# Predicting mutations in a minibinder against a Brevibacillus DUF3221 domain-containing protein

Target, the DUF3221 domain-containing protein from Brevibacillus: MTASLPPITSATKIVVKDSTDALEMLGTSGEVTEVTTTADGHTQLTIKGEKLSDQSVEHITLTLTDDTPIIGTKDNQPIQVDDLEKGAKVFGFYGPKMTRSLPPIAEAVKIVVEKE

Starting minibinder, the first incumbent: DDEREIYRRFLRQLIRQLMRILREFAKNGDSEEKREELTRIFQQLAQIVRRSPELAEIVLEILQAFIQYYGNSNTRDAAFLLIQFYSFFREQL

Folding the sequences together gives this model.
């Protein structure tokens, strides 16, 4: 094969399917402004602060599941969801799937709680 | 206290850079330029940890989140590199 003028047709079709479908992790660093519980028992954290990428948002509500890690920074121990409170400083990581609400709602990937 | 806030702000900037480069890995795959940028980011994270050890736990947990999230996609090579740096930081604790 050359970098020449003739087109490459049959093999090229297979190569076109590549990595553009990869999911992006998003993040928000800030303060917990609200802690609520959904009707089906999941905790939601509302965070307001700074976006950690151009695709992230400054104000977001994150839904926690039973599998969402919540880790404190002082002693590197898991934190119980019941111990999260308004005013806590956190890093919230989430996927790109968000509702169109204000603030948007996304499923949390991980919560890191800054312990002072 | 003001010194800690300066390092926290610097940490947030580095996290932004890390998120951008990992997005580029996911979209466009591995390259020498991307690996060099990751290495530069990790060198700067190491500086933060040396100057402010209390932020080391934040760095470790964030790296672990990236490793878990990106480890089964086009960022697998980046995830491997993240694991190497995670191990390095853990030994510094």
């Amino acid at each position: 094969m050359t970098a020449s003028l003739p087109p490459i047709t049959s093999a090229t079709k297979i190569v076109v399917k590549d990595s553009t479908d990869a999911l992006e992790m998003l993040g928000t660093s800030g303060e917990v402004t609200e802690v609520t519980t959904t009707a089906d028992g999941h905790t939601q954290l509302t965070i307001k602060g700074e976006k950690l990428s151009d695709q992230s948002v400054e104000h977001i509500t994150l839904t926690l599941t039973d599998d969402t890690p919540i880790i404190g920074t002082k002693d590197n121990q898991p934190i119980q969801v019941d111990d999260l409170e308004k005013g806590a400083k956190v890093f919230g990581f989430y996927g790109p799937k968000m509702t169109r609400s204000l603030p948007p709602i996304a499923e949390a990937v991980k919560i890191v709680v800054e312990k002072e | 206290d003001d010194e800690r806030e300066i390092y926290r702000r610097f940490l947030r900037q580095l996290i932004r850079q890390l998120m951008r480069i990992l997005r580029e890995f996911a979209k466009n795959g591995d390259s020498e330029e991307k690996r060099e940028e990751l290495t530069r980011i990790f060198q700067q994270l190491a500086q933060i940890v040396r100057r402010s050890p209390e932020l080391a736990e934040i760095v470790l947990e964030i790296l672990q989140a990236f490793i878990q999230y990106y480890g089964n996609s086009n960022t697998r090579d980046a995830a491997f590199l993240l694991i190497q740096f995670y191990s390095f930081f853990r030994e510094q604790l």

All structures and binding outcomes here are computed, not measured, and could be wrong.

## 1. Met19Leu + Ile62Leu

Is Met19Leu + Ile62Leu, one mutation in helix 1 and one in helix 3, expected to increase the affinity of the binder for the target?

Prediction: No; a large decrease is expected, and the incumbent stays.

In the incumbent, binder Met19 packs against target Leu26, Leu52 and Ser53, while binder Ile62 packs against target Phe91 and Phe93. The variant yields no reliable bound model, so its new contacts cannot be read. Both replacements remain hydrophobic, so side-chain shape may matter here, but the two effects cannot be separated.

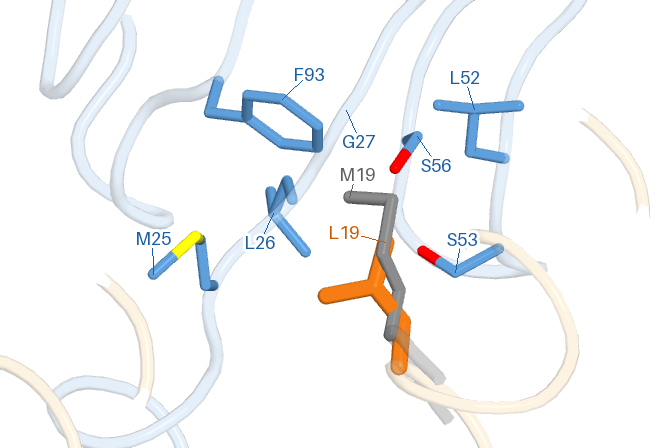
Close-up of Met19Leu, with the old side chain in gray, the new one in orange and target residues, including Leu26, Leu52 and Ser53, in blue. In every panel, a dashed line is a polar contact in that particular model; the text counts only contacts that most of the models share.

## 2. Arg12Leu + Gly29Lys + Gln64Phe

Describe the binding consequence of the Arg12Leu + Gly29Lys + Gln64Phe variant.

Prediction: Decline. The incumbent is kept.

Binder Arg12, in helix 1, forms a salt bridge with target Glu50 and packs on target Phe91. Leu12 keeps the Phe91 contact but, being uncharged, cannot keep the salt bridge, which probably contributes to the loss. Position 29, in a loop, has no steady target contact before or after, and position 64, in helix 3, only grazes target Lys110 either way.

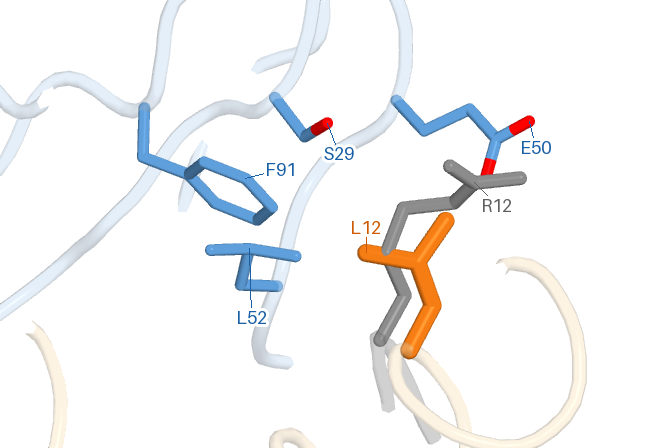
Close-up of Arg12Leu, with target Ser29, Glu50, Leu52 and Phe91 drawn.

## 3. Asp1Ser + Glu57Thr

Does binding survive Asp1Ser + Glu57Thr intact?

Prediction: Yes, about intact, with no gain to carry forward.

Binder residue 1 sits in a terminal loop away from the target. Glu57, in helix 3, packs on target Thr73 and Asn76, and the smaller Thr57 gives up both contacts. The modelled pose also shifts, and binder Arg16 loses its salt bridge with target Glu50. Since the prediction hardly moves, the contacts made by Glu57 may be worth little.

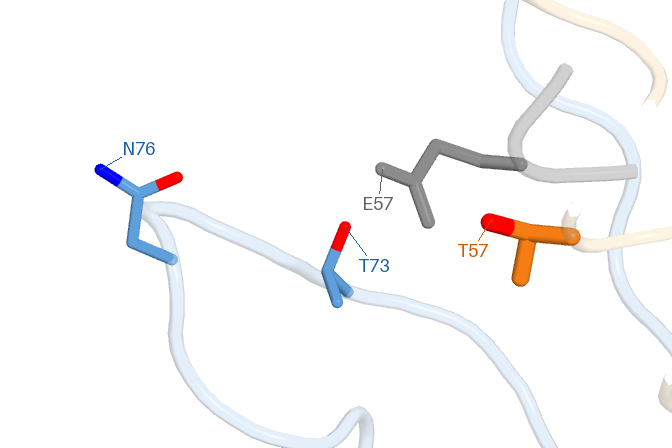
Close-up of Glu57Thr, with target Thr73 and Asn76 drawn.

## 4. Arg12Val + Ala65Glu

Does the Arg12Val + Ala65Glu variant represent an improvement in binding to the target?

Prediction: No, a regression; the incumbent remains.

Val12 still packs on target Phe91 but loses the salt bridge that Arg12 made with target Glu50. In helix 3, Ala65 packs on target Lys110; Glu65 keeps that contact and adds packing on target Met25 and a salt bridge with target Lys17. These gains evidently do not cover the losses, which also include the salt bridge between binder Arg16 and target Glu50. Losing positive charge opposite Glu50 is a plausible reason.

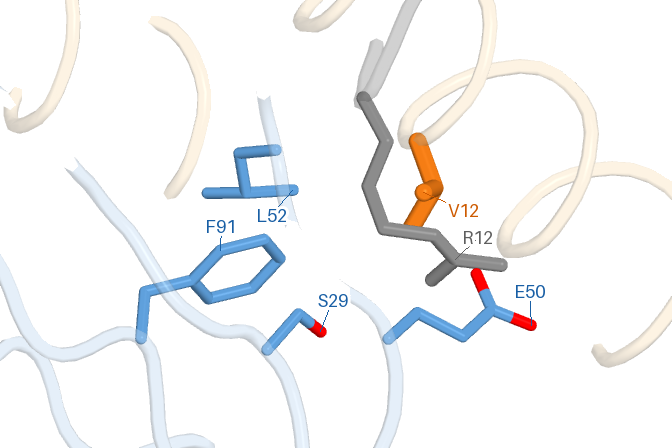
Close-up of Arg12Val, with target Ser29, Glu50, Leu52 and Phe91 drawn.

## 5. Arg8Lys + Ala65Glu

Is Arg8Lys + Ala65Glu expected to increase the affinity of the binder for the target?

Prediction: No; a large decrease is expected, so the incumbent is unchanged.

Binder Arg8, in helix 1, bridges target Glu114 and Glu116; Lys8 holds only Glu114. Glu65 gains packing on target Met25 and a salt bridge with target Lys110. The pose shifts, and binder Arg16 exchanges its salt bridge with target Glu50 for one with target Asp54. The contact changes are mixed and do not clearly explain so large a drop.

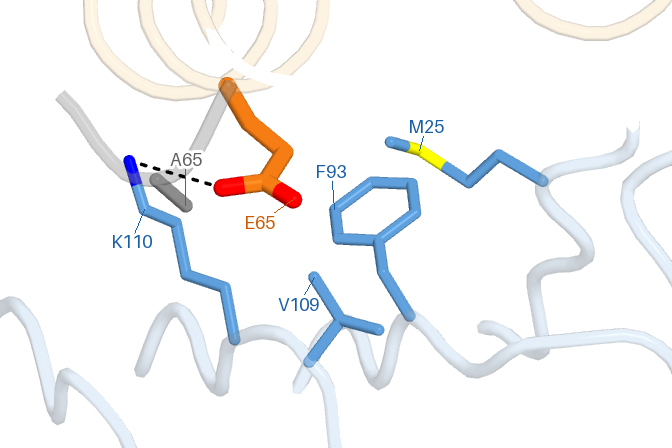
Close-up of Ala65Glu, with target Met25, Phe93, Val109 and Lys110 drawn.

## 6. Lys27Glu + Phe66Leu + Tyr69Leu

Describe the binding consequence of the Lys27Glu + Phe66Leu + Tyr69Leu variant.

Prediction: Decline, and a large one. The incumbent stands.

Binder Tyr69, in helix 3, packs on target Leu23, Glu24, Met25 and Val109, and its side chain hydrogen-bonds to the backbone of Glu24. Leu69 retains only Met25. Leu66 still packs on Met25, as Phe66 did, and Lys27, at the end of helix 1, was making only marginal contact. Leucine's lack of a hydroxyl and an aromatic ring is a likely part of the problem.

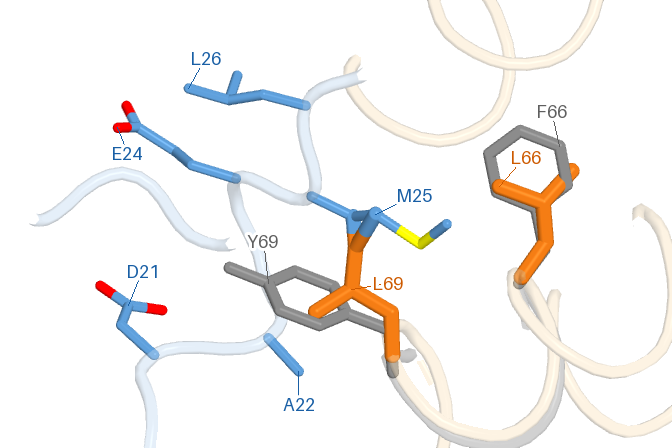
Close-up of Tyr69Leu and Phe66Leu, the old binder laid onto the new pose, with target residues including Glu24, Met25 and Leu26 drawn.

## 7. Glu61Tyr + Ala65Met

Does binding survive Glu61Tyr + Ala65Met, both in helix 3, intact?

Prediction: No, it weakens, and the incumbent stays.

Binder Glu61 packs on target Ile71, Lys110 and Val112, forms a salt bridge with Lys110, and hydrogen-bonds to Lys110 through its own backbone. Tyr61 keeps only the packing on Ile71 and Val112. Met65 reaches more of the target than Ala65, adding Met25 and Phe93 to Lys110. The extra hydrophobic contact apparently does not compensate, perhaps because neutral Tyr61 cannot pair with Lys110.

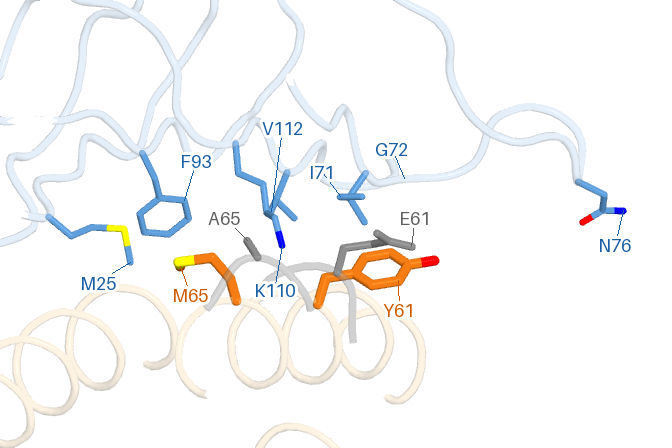
Close-up of Glu61Tyr and Ala65Met, with target residues including Met25, Ile71, Phe93, Lys110 and Val112 drawn.

## 8. Ile15Met + Arg16Asn + Glu61Asp

Does the Ile15Met + Arg16Asn + Glu61Asp variant represent an improvement in binding to the target?

Prediction: No, a severe regression. The incumbent is retained.

In helix 1, binder Ile15 packs on target Phe91, and Arg16 bridges target Glu50, hydrogen-bonds to the backbone of target Lys51 and packs on target Leu52. Glu61 makes the Lys110 contacts described above. The modelling settles on no dependable complex for the variant. Asn16 lacks the charge to pair with Glu50, and Asp61 is shorter than glutamate; either could contribute, but neither is isolated.

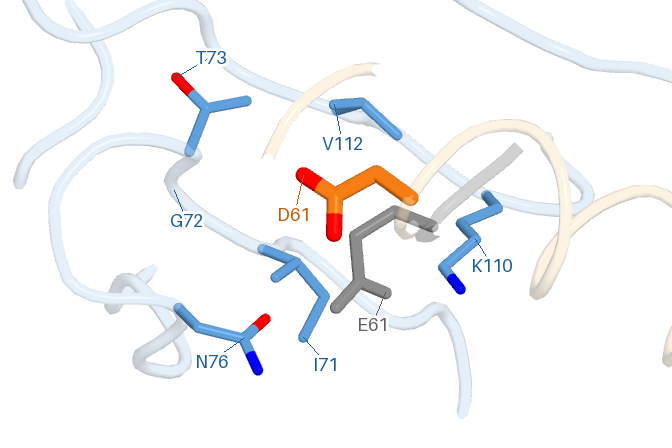
Close-up of Glu61Asp, the variant laid onto the earlier design's pose, with target residues including Ile71, Lys110 and Val112 drawn.

## 9. Arg16Leu + Met19Arg + Glu61Met

Is Arg16Leu + Met19Arg + Glu61Met expected to increase the affinity of the binder for the target?

Prediction: No; a large decrease is expected, and the incumbent holds.

Two charged binder residues become hydrophobic: Arg16, which pairs with target Glu50, and Glu61, which pairs with target Lys110. Meanwhile Met19, which packs on target Leu26 and Leu52, becomes charged. Again no trustworthy bound model emerges. Mismatched polarity at all three positions is a reasonable inference, without a way to share out the blame.

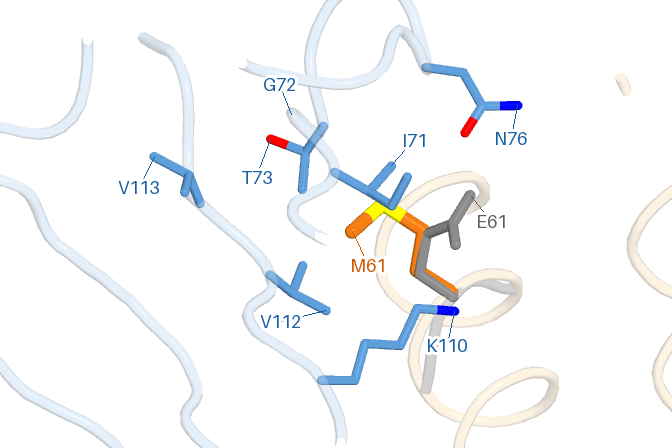
Close-up of Glu61Met, the variant laid onto the earlier design's pose, with target residues including Ile71, Lys110, Val112 and Val113 drawn.

## 10. Arg4Lys + Ile62Met

Describe the binding consequence of the Arg4Lys + Ile62Met variant.

Prediction: Decline. The incumbent is not replaced.

Binder Arg4, near the start of helix 1, only grazes target Glu116, and Lys4 loses even that. Ile62 packs on target Phe91 and Phe93, whereas Met62 keeps only Phe93. Binder Phe66 gains Phe93 and Tyr70 gains target Glu24, but Tyr69 loses Val109. The lost contact with Phe91 may explain part of the decline.

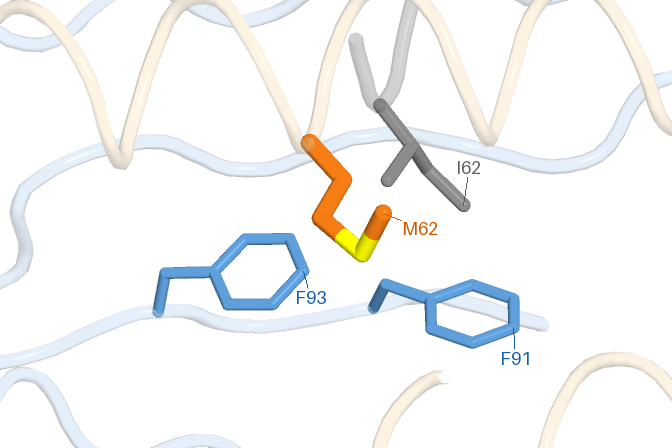
Close-up of Ile62Met, with target Phe91 and Phe93 drawn.

## 11. Glu57Thr + Ile58Val + Thr75Tyr

Does binding survive Glu57Thr + Ile58Val + Thr75Tyr intact?

Prediction: Yes, and it improves. This variant becomes the new incumbent.

In helix 3, Thr57 gives up Glu57's packing on target Thr73 and Asn76. Val58 keeps Ile58's contact with target Phe91, loses Thr73 and Glu114, and gains Val112. Tyr75, in the loop after helix 3, comes near target Thr20. With the pose shifted, binder Arg12 gains a salt bridge with target Glu114, a plausible contributor, since opposite charges attract. Which mutation matters most is unresolved.

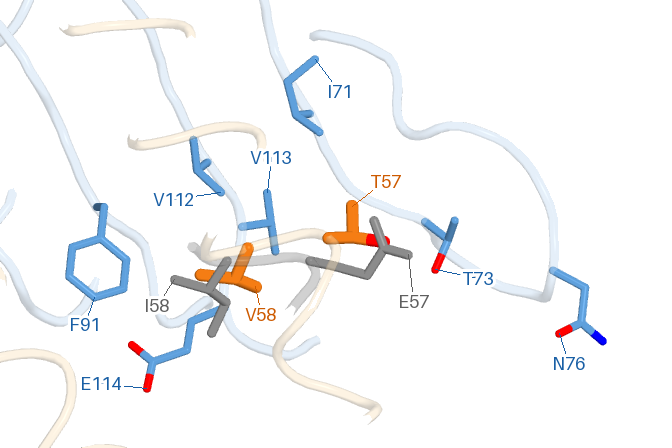
Close-up of Ile58Val and Glu57Thr, with target residues including Ile71, Thr73, Phe91, Val112 and Glu114 drawn.

## 12. Ala65Asp + Tyr69Met + Asn74Tyr

Does the Ala65Asp + Tyr69Met + Asn74Tyr variant, built on the new incumbent, represent an improvement in binding to the target?

Prediction: No, a marked regression; the incumbent from trial 11 stays.

In this incumbent, the binder's Tyr69 side chain hydrogen-bonds to the backbone of target Leu23 and packs on Leu23, Glu24, Met25 and Val109. Ala65 packs on target Lys110, and loop residue Asn74 barely reaches Leu23. The variant has no dependable modelled pose. Methionine cannot replace tyrosine's hydroxyl, which may be one cause among three.

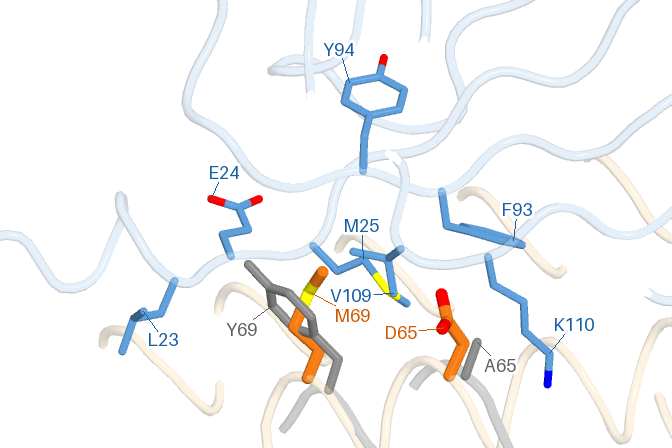
Close-up of Tyr69Met and Ala65Asp, the variant laid onto the earlier design's pose, with target residues including Leu23, Met25, Val109 and Lys110 drawn.

## 13. Arg23Gly + Ile62Leu + Tyr69Ala

Is Arg23Gly + Ile62Leu + Tyr69Ala expected to increase the affinity of the binder for the target?

Prediction: No; a large decrease is expected. The incumbent carries on.

Binder Arg23, in helix 1, forms a salt bridge with target Glu24 and packs on Glu24 and Gln55. Glycine has no side chain to do either, and Ala69 is too small to replace Tyr69's broad contact. Ile62Leu alters the residue facing target Phe91 and Phe93. No firm bound model is available, but the loss of side-chain bulk is a likely factor.

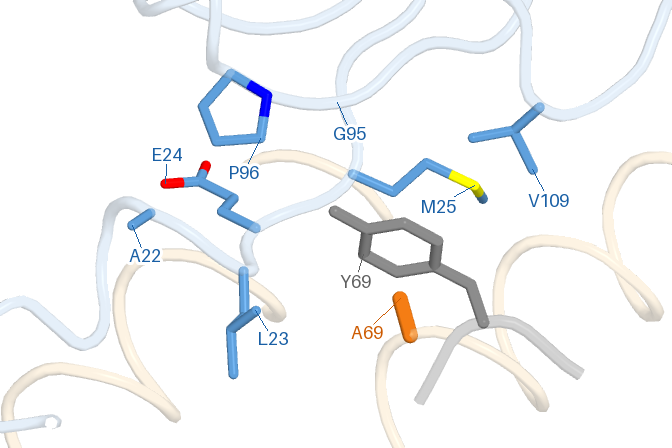
Close-up of Tyr69Ala, the variant laid onto the earlier design's pose, with target residues including Leu23, Glu24, Met25 and Val109 drawn.

## 14. Tyr70Leu + Asn74Trp

Describe the binding consequence of the Tyr70Leu + Asn74Trp variant.

Prediction: Decline, again large. The incumbent stays in place.

The side chain of binder Tyr70, in helix 3, hydrogen-bonds to the backbone of target Met25. Leu70 cannot, and packs on target Leu23 instead. Trp74 gains packing on target Val15 and Val16, but the pose shifts, costing Arg12 its salt bridge with target Glu114 and Tyr69 its hydrogen bond to Leu23. New hydrophobic contact seems a poor exchange for these polar ones.

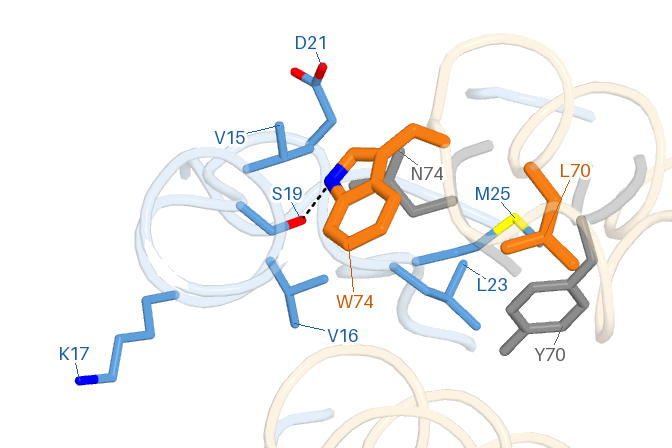
Close-up of Asn74Trp and Tyr70Leu, with target residues including Val15, Val16, Leu23 and Met25 drawn.

## 15. Arg23Glu + Gln64Tyr + Tyr69Phe

Does binding survive Arg23Glu + Gln64Tyr + Tyr69Phe intact?

Prediction: No, it weakens greatly, and the incumbent is kept.

Glu23 places a negative charge near target Glu24, where Arg23 had formed a salt bridge; repulsion is a likely contributor. Phe69 still packs on target Leu23, Glu24 and Met25, but without a hydroxyl it loses the hydrogen bond to Leu23's backbone, and contact with Val109 goes too. Tyr64 touches target Lys110 as lightly as Gln64 did.

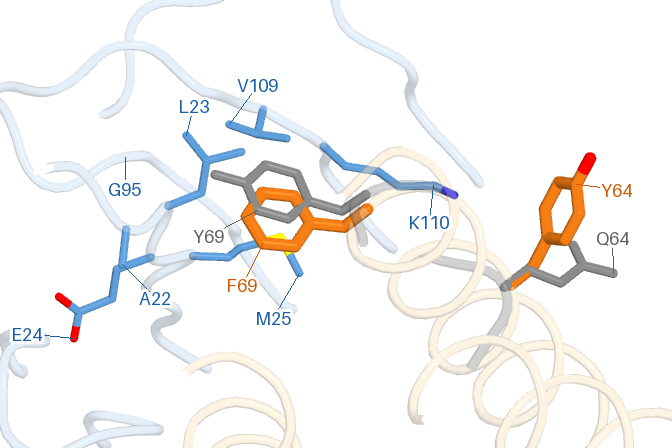
Close-up of Tyr69Phe and Gln64Tyr, with target residues including Leu23, Glu24, Met25, Val109 and Lys110 drawn.

## 16. Arg12Ala + Met19Lys + Tyr70Phe

Does the Arg12Ala + Met19Lys + Tyr70Phe variant represent an improvement in binding to the target?

Prediction: No, a large regression. The incumbent survives.

Ala12 loses Arg12's salt bridges with target Glu50 and Glu114. Lys19 hydrogen-bonds to the backbones of target Leu23 and Met25, but abandons Met19's packing on Leu26 and Leu52. Phe70 lacks the hydroxyl and loses Tyr70's bond to Met25's backbone. Lost charge pairing and hydrophobic packing together offer a reasonable, though unseparated, explanation.

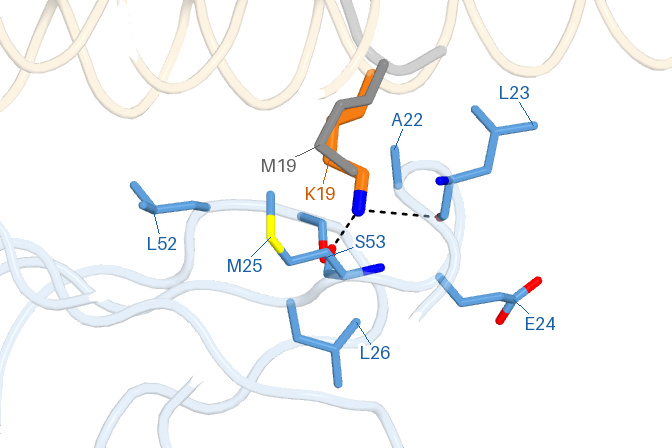
Close-up of Met19Lys, the old binder laid onto the new pose, with target residues including Leu23, Met25, Leu26, Leu52 and Ser53 drawn.

## 17. Leu22Val + Ala26Asn

Is Leu22Val + Ala26Asn, both in helix 1, expected to increase the affinity of the binder for the target?

Prediction: Yes, an increase is expected, and this variant becomes the incumbent.

Neither position has a steady target contact before or after the change. The one recorded gain is indirect: binder Met19 now also packs on target Phe93. That may help, but the contacts do not really explain the improvement or show which mutation is responsible.

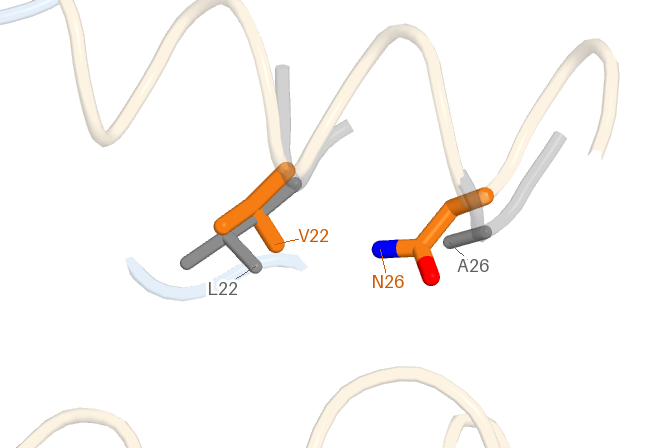
Close-up of Ala26Asn and Leu22Val, with no target residue close enough to be drawn.

## 18. Tyr69Leu + Leu93Gln

Describe the binding consequence of the Tyr69Leu + Leu93Gln variant.

Prediction: Decline, and a large one; the incumbent from trial 17 remains.

Leu93, at the binder's end, has no steady target contact. Tyr69 has its hydrogen bond to Leu23's backbone and its packing on target Leu23, Glu24, Met25 and Val109. No reliable bound model forms, so the cause is not visible, but suspicion falls on losing tyrosine's ring and hydroxyl.

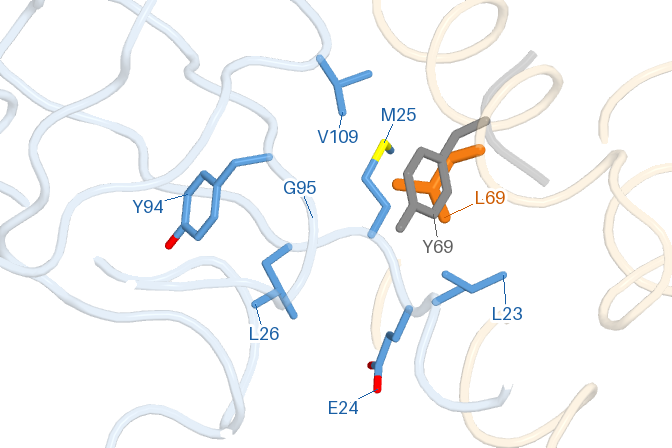
Close-up of Tyr69Leu, the variant laid onto the earlier design's pose, with target residues including Leu23, Glu24, Met25 and Val109 drawn.

## The overall best and what this target wants

The overall best is the trial 17 variant, carrying Glu57Thr + Ile58Val + Thr75Tyr + Leu22Val + Ala26Asn. It is predicted to bind far better than the starting design.

Final binder: DDEREIYRRFLRQLIRQLMRIVREFNKNGDSEEKREELTRIFQQLAQIVRRSPELATVVLEILQAFIQYYGNSNYRDAAFLLIQFYSFFREQL

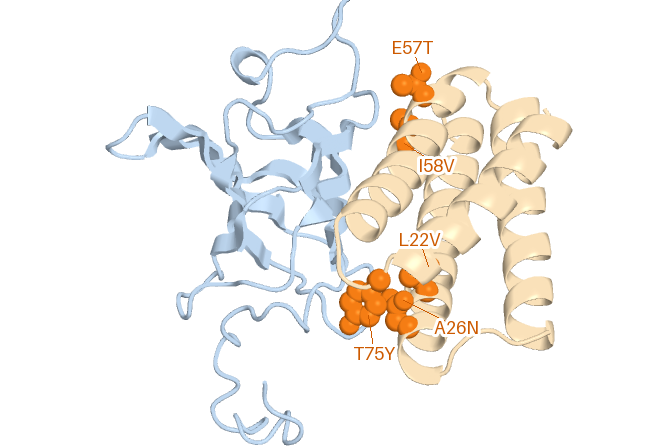
The whole final complex, with the target in pale blue, the binder in pale orange and the side chains that differ from the start as orange spheres.

The predictions favor a binder that matches a greasy center with charged and polar edges. At the center, target Leu26, Leu52, Phe91 and Phe93 suit hydrophobic side chains: Met19 and Ile62 are the best choices seen. Leucine at either position, methionine at 62, and arginine or lysine at 19 appear only in declining variants, always with other mutations. Valine at 58 is compatible with improvement.

Around that center, charge should complement the target. Arginines at 8, 12, 16 and 23 face acidic Glu114, Glu50 and Glu24, while Glu61 faces Lys110. Neutral replacements at 12, 16 and 61 accompany declines, as does the reversed charge at 23. Even the conservative Arg8Lys and Glu61Asp occur in much weaker variants, though neither was tested alone.

Tyrosines at 69 and 70 combine packing with hydrogen bonds to the target's backbone at Leu23 and Met25. Every replacement tried at either position accompanies a large decline, so keeping both is prudent. Small Ala65 is also best left alone: Glu, Asp and Met there never accompany a gain, even when they add contacts.

More contact is therefore not automatically better. Thr57 gives up packing without evident harm, and in the final model Tyr75 packs on Leu23 and hydrogen-bonds to the backbone of Asp21. Changes away from the interface, as at 22 and 26, can also accompany gains that contacts alone do not explain.